# Designing a minibinder against C-factor

Target, C-factor from Amniota (possibly a single domain): MSASLEEVTAEIMLTIYKTNTVAQLMVTKAFLPLLRKAAQLGTGMGCHRAAIINMSSLSASMQLVQENEMFLQVYPYRIAKTALNMITRCLAADLKAEGILCISLHPGWIQTDMGGDLAPLQIQDAIPGILSLLANLSEKDNGLFLDGHGEMLPC

Starting minibinder, 90 residues: GVEEEIDEKLEELEEAESFEELVEVAQETADIAEENGYVEFFSMMIALRPSVANAAASSSGDDPEEFEMFKLLLIAVVEPFRRSWRRRNR

Structure prediction before any mutation:
Amino acid sequence: MSASLEEVTAEIMLTIYKTNTVAQLMVTKAFLPLLRKAAQLGTGMGCHRAAIINMSSLSASMQLVQENEMFLQVYPYRIAKTALNMITRCLAADLKAEGILCISLHPGWIQTDMGGDLAPLQIQDAIPGILSLLANLSEKDNGLFLDGHGEMLPC
Amino acid sequence: GVEEEIDEKLEELEEAESFEELVEVAQETADIAEENGYVEFFSMMIALRPSVANAAASSSGDDPEEFEMFKLLLIAVVEPFRRSWRRRNR
């Protein structure tokens, strides 16, 4: 269900922010000792060494919201994912010297709550591309907002 | 043996019904890889675990599309590890 301007409440905003933004950072912090252990075992920058992949969304793009009138206005989700992209930038800066890569990823499937049968096929078709992207991540990608094909998305 | 443990993890991933199960299996598979010197596979499993755990924490109402994506990604990472193990340790 969308949370349009008319429907959004402070409670909905806080609930979605807590689960989609705050929780992702807290879980990342919980895994940080393991990420650092992996980073000590490798060299360079990439998933072969240590990486944080924050699952974001195309709907997090402030530029595309402004340019694409077909996007539904979903205040809690968009804002939570935009904040997650900022977390990616902060982590990327803070952890770069340790060799830990951080990106935001839009995996490329369309969320459907209308009983669409395309979602399973889109997910299955996206997996090889996402794996190729992860295998090829490097320092140049650190802090970026990428789609499932490795193309940079506008913030 | 190790090959049998990896096969078991693939079955556990296929049968998983919750994000918490995916996180547990991912951790167990990463431990097997670390213990047996597969640093690159271990690092890839570590990269995926925060994303799976984040999905579990954020999906109080569950998102079956996101669950399926993470399940397939984990399987796709574990299968090459099994093939590499077989070649290295015949």

The site includes a helical stretch of the target from T19 to L41, a loop at C47–R49 and the strand that follows it. It also takes in P107, W109 and helical residues from I123 to L134. All structures and binding effects described here are computed, not measured.

Each mutant is built on the best design so far, the incumbent, and compared with it.

## Binder helices 3 and 4 against the target's helices

N54Q lengthens an amide side chain in helix 3 of the starting binder, which has no reliable pose from which to read contacts. In a word, the prediction is better, and this mutant becomes the incumbent. Q54 hydrogen-bonds to the backbone of target T19 and rests against target Q24, probably helped by its extra reach.

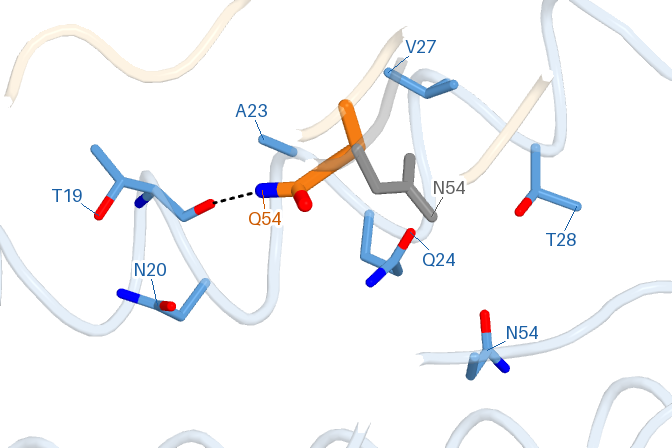
Binder N54Q, with the old side chain in gray, the new one in orange, and target residues including T19 and Q24 in blue. These views use one predicted model apiece and draw its polar contacts as dashes; some don't hold up in repeat predictions, and the text doesn't count them.

L72I moves the branch point of a helix 4 side chain that touches target I127. Applied to this binder, it is predicted to be highly detrimental, so L72 stays. No dependable pose remains, perhaps because isoleucine branches next to the backbone and suits a helix less well.

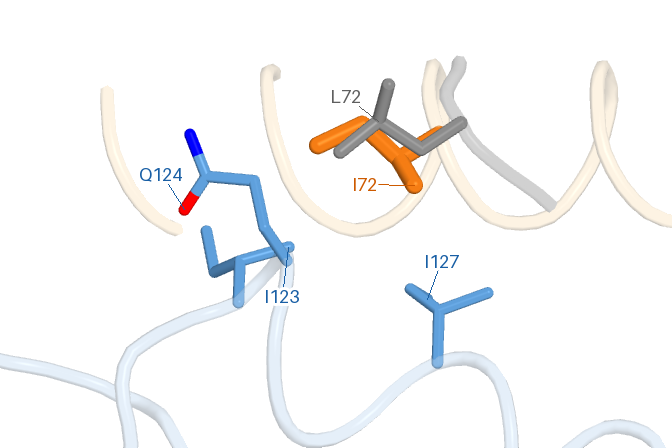
Binder L72I with target I123, Q124 and I127.

I46V trims a methyl group from a helix 3 residue lying against target L34 and L35. With this substitution, the complex is expected to form more readily, and V46 is kept. Valine touches the same leucines, so the contacts do not explain the gain.

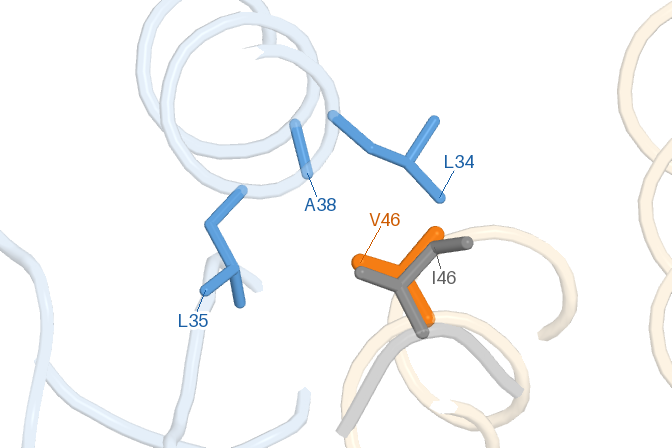
Binder I46V with target L34, L35 and A38.

## The target's C47–R49 loop, strand and hydrophobic patch

S43I replaces a helix 3 serine that nestles against target H48 and R49 and hydrogen-bonds to their backbone. The change badly hurts predicted binding and is dropped. The binder can no longer be placed with confidence; isoleucine lacks the hydroxyl and may be too bulky this close to the loop.

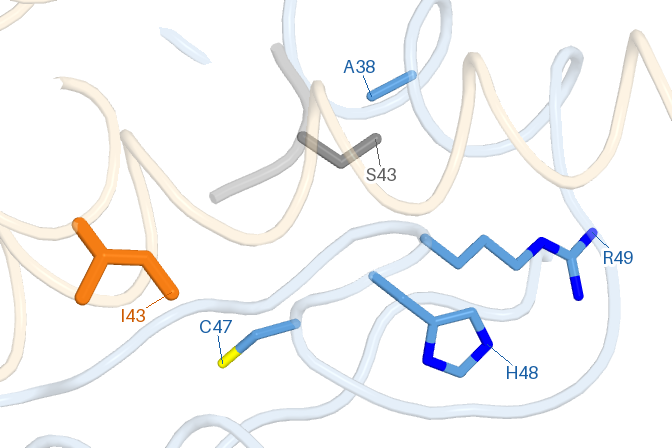
Binder S43I laid onto the incumbent's pose, with target C47, H48 and R49.

A47L enlarges a helix 3 residue in contact with target C47 and A51. The predicted verdict is far worse, and A47 stays. The mutant has no convincing pose, which suggests that the helix sits too near the target here to admit leucine.

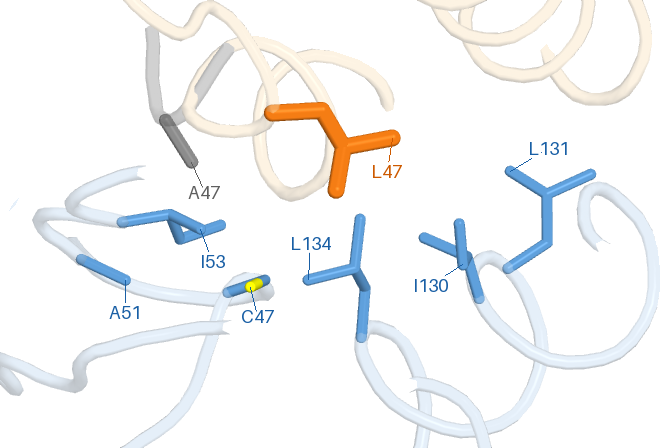
Binder A47L laid onto the incumbent's pose, with target C47, A51, I53 and L134.

M69I alters a helix 4 residue that meets target M55, P107 and W109. In this binder it is predicted to be very damaging, and it is not kept. The docking becomes uncertain, plausibly because the shorter, branched isoleucine cannot reach as far into this hydrophobic patch.

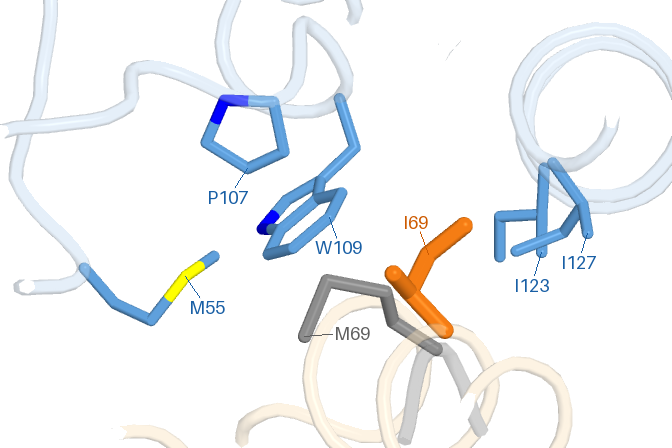
Binder M69I with target M55, P107 and W109.

L73A shortens the helix 4 leucine that lies on target I127, I130 and L131. Upon this substitution, the modelled complex forms far less readily, so L73 stays. No clear binding mode survives, probably because alanine leaves those nonpolar side chains uncovered.

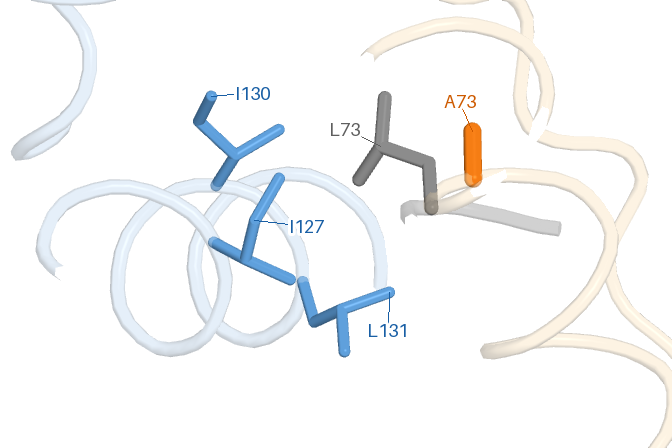
Binder L73A laid onto the incumbent's pose, with target I127, I130 and L131.

S43D puts a carboxylate in place of the hydroxyl that bonds to the backbone of target H48 and R49. The change sharply weakens predicted binding and is discarded. As with isoleucine, there is no trustworthy pose. Both residues are larger than serine, so crowding is a likely cause, and burying a charge may add to the cost.

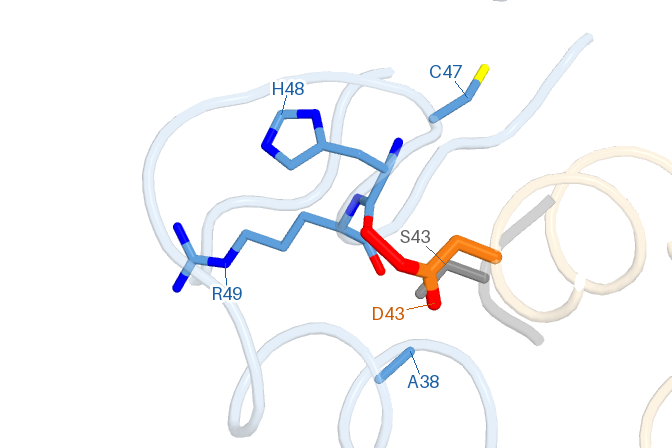
Binder S43D with target A38, C47, H48 and R49.

L73E introduces a charge where binder L73 contacts target I127, I130 and L131. In short, the prediction is much worse, and the incumbent stands. The pose is again unresolved. Taken with L73A, this suggests that the position needs both bulk and nonpolar character.

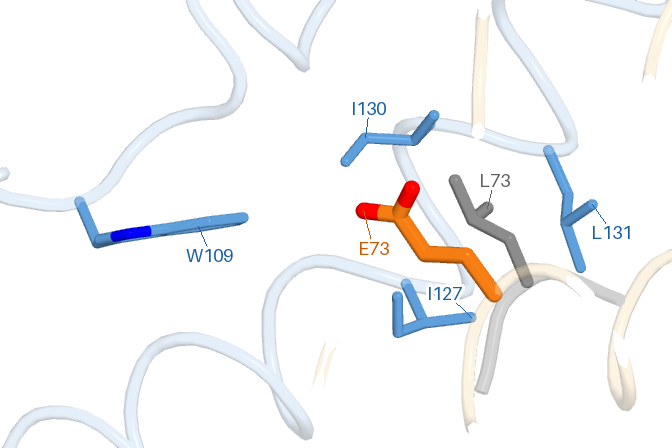
Binder L73E laid onto the incumbent's pose, with target W109, I127, I130 and L131.

S51H/A76P changes both helices: binder S51 hydrogen-bonds to the backbone of target I53, while binder A76 grazes target I127 and L131. The pair is predicted to be strongly detrimental, and neither substitution is kept. No reliable complex emerges. Histidine may crowd the strand and proline may distort helix 4, but their effects cannot be separated.

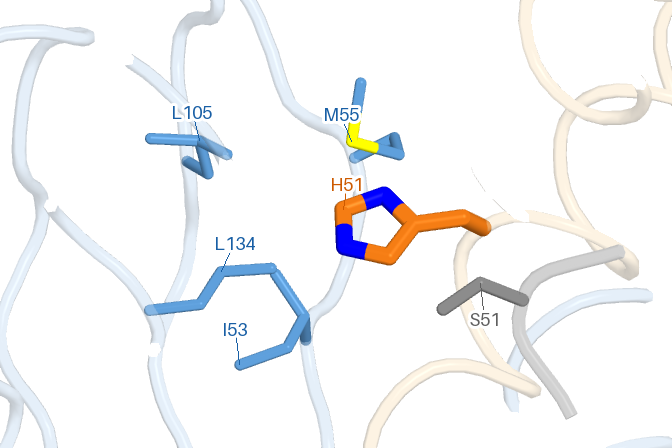
Binder S51H with target I53, M55, L105 and L134.

## The binder's connecting loop and helix 4

S60M/D63N alters the loop between helices 3 and 4, where S60 has no lasting target contact and D63 only brushes target Q111. With both in place, the complex is predicted to form more readily, making this the incumbent. Neither new residue holds on to the target, although binder Q54 gains hydrogen bonds to target N54 and, through its own backbone, to target Q24. The benefit may be indirect and cannot be assigned to either substitution.

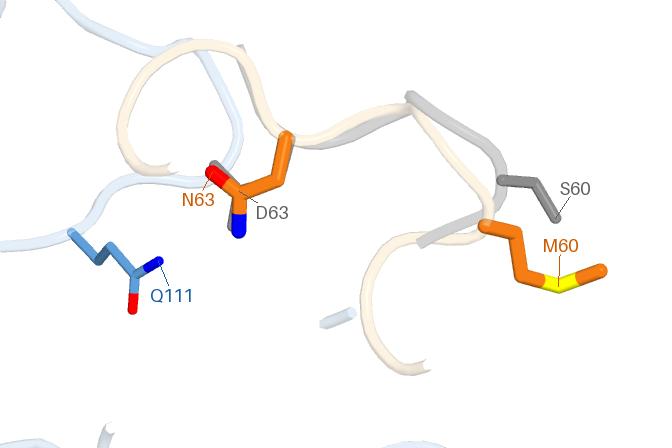
Binder S60M/D63N with target Q111.

M69F puts an aromatic ring where methionine now touches target M55, P107, W109 and I130. The change helps predicted binding and is carried forward. F69 keeps those partners and adds target I123 and I127, though binder V46 loses touch with target A38. The broad ring probably fills the patch more fully than methionine or isoleucine can.

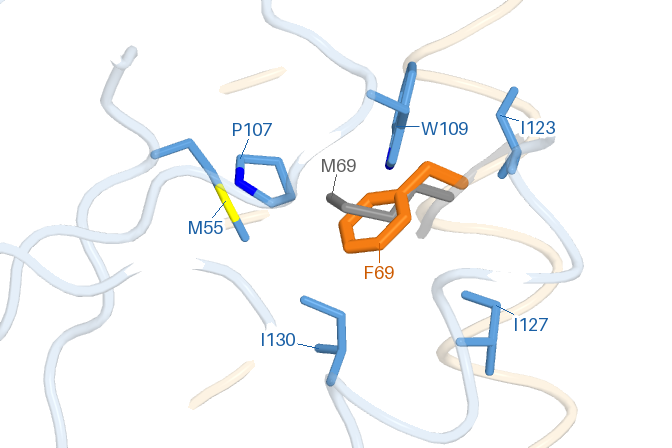
Binder M69F with target M55, P107, W109, I123, I127 and I130.

F69L/A76P/V77A replaces that ring along with two more helix 4 residues: A76, which rests on target L131, and V77, which only skims it. The computed verdict is far worse, and all three are dropped. The binder has no settled position. A helix-breaking proline, shared with S51H/A76P, is a reasonable suspect, but the smaller side chains at 69 and 77 could also be responsible.

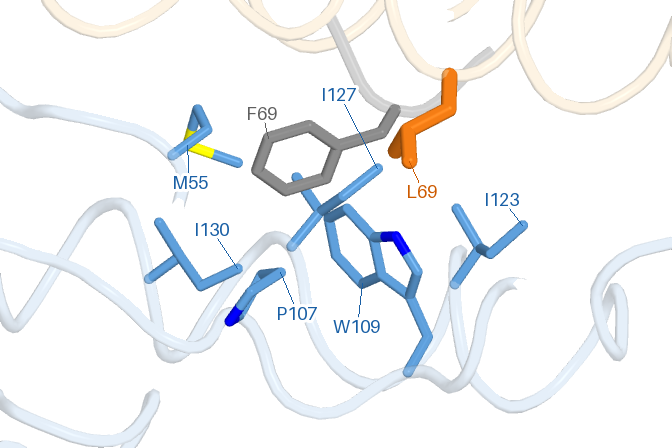
Binder F69L with target M55, P107, W109, I123, I127 and I130.

## Binder helix 3 and the edges of the interface

R49L/D62T/E65N removes three charges. Binder R49 leans on target F31, binder D62 has no steady partner, and binder E65 touches target W109 and I123. Applied together, the substitutions are predicted to be beneficial, and all are kept. L49 still meets target F31, T62 remains free, and N65 retains only target I123. Binder A53 gains contact with target F31, while F69 loses target M55 and P107. A more nonpolar surface around target F31 may help, but no substitution is tested alone.

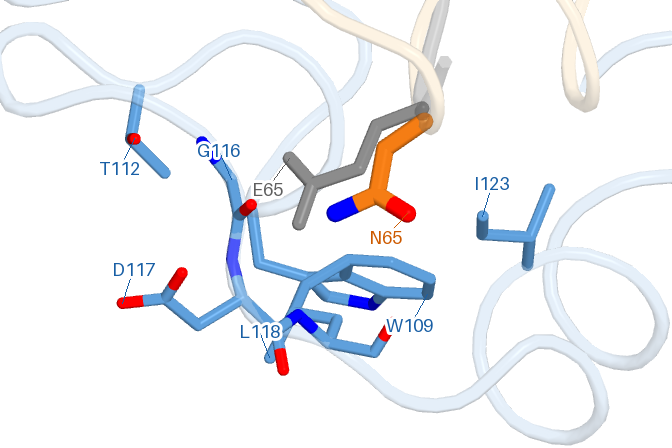
Binder E65N with target W109, T112 and I123.

S43G/M44L changes the serine bonded to the backbone of target H48 and R49, plus the methionine touching target C47 and L134. Upon this pair of substitutions, the modelled complex forms about as readily, and the incumbent is retained. G43 makes only glancing contacts, while L44 forms a backbone-to-backbone hydrogen bond with target C47. Binder V46 regains target A38, and F69 regains target M55. Set beside S43I and S43D, this suggests that small size matters more at 43 than the hydroxyl, although L44 may be compensating.

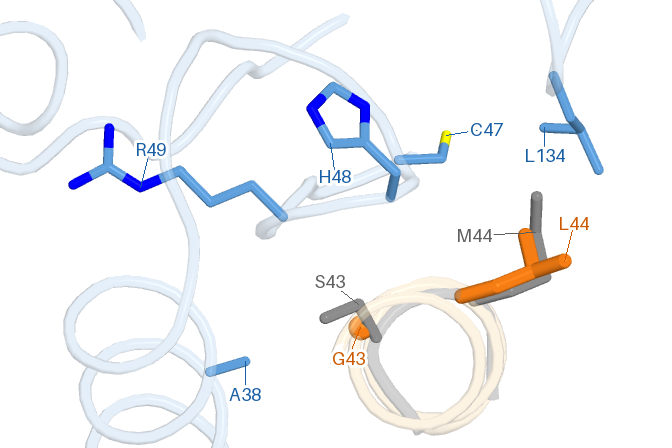
Binder S43G/M44L with target C47, H48, R49 and L134.

P50I replaces a proline within helix 3 that sits against target F31. The change improves predicted binding and is kept. I50 touches both F31 and L35 of the target. The added nonpolar contact is a likely reason, and restoring a backbone NH may also steady the helix.

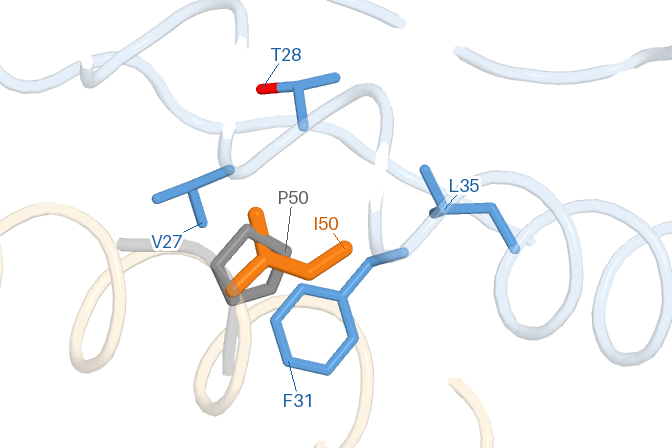
Binder P50I with target V27, T28, F31 and L35.

## The whole interface

The best design overall carries I46V/R49L/P50I/N54Q/S60M/D62T/D63N/E65N/M69F. It is predicted to bind far better than the starting design, with a confidently modelled interface.

Final sequence: GVEEEIDEKLEELEEAESFEELVEVAQETADIAEENGYVEFFSMMVALLISVAQAAASSMGTNPNEFEFFKLLLIAVVEPFRRSWRRRNR

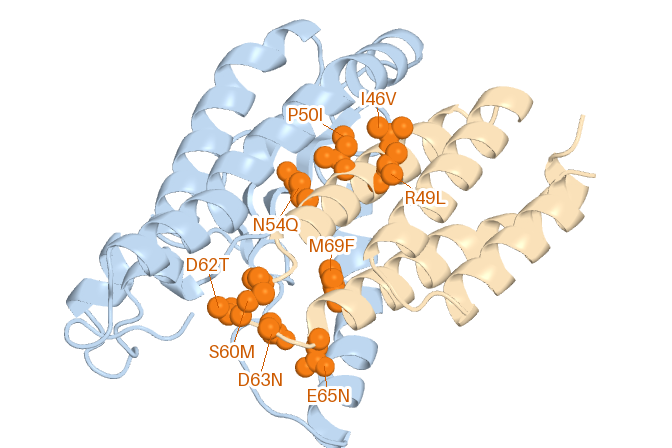
The final complex, with the target in pale blue, the binder in pale orange and side chains that differ from the start as orange spheres.

The predictions favor a binder that covers two hydrophobic areas. On helix 3, nonpolar F42, V46, L49, I50 and A53 cover the surface around target F31, L34 and L35. On helix 4, phenylalanine is the best residue tried at 69, spanning target M55, P107, W109, I123, I127 and I130 in the final model. Leucines at 72 and 73 extend this contact along the target helix bearing I127.

Polar contacts complete the interface. Binder S43, M44 and S51 hydrogen-bond to the backbone of the target's loop and strand, and binder Q54 bonds to target Q24, T28 and N54. Binder E34, never varied, forms a salt bridge with target K37.

The predictions favor keeping binder positions 43 and 47 small, and argue against isoleucine at 69 or 72 and against a small or charged residue at 73. Proline at 76 is also best avoided, although it appears only alongside other substitutions.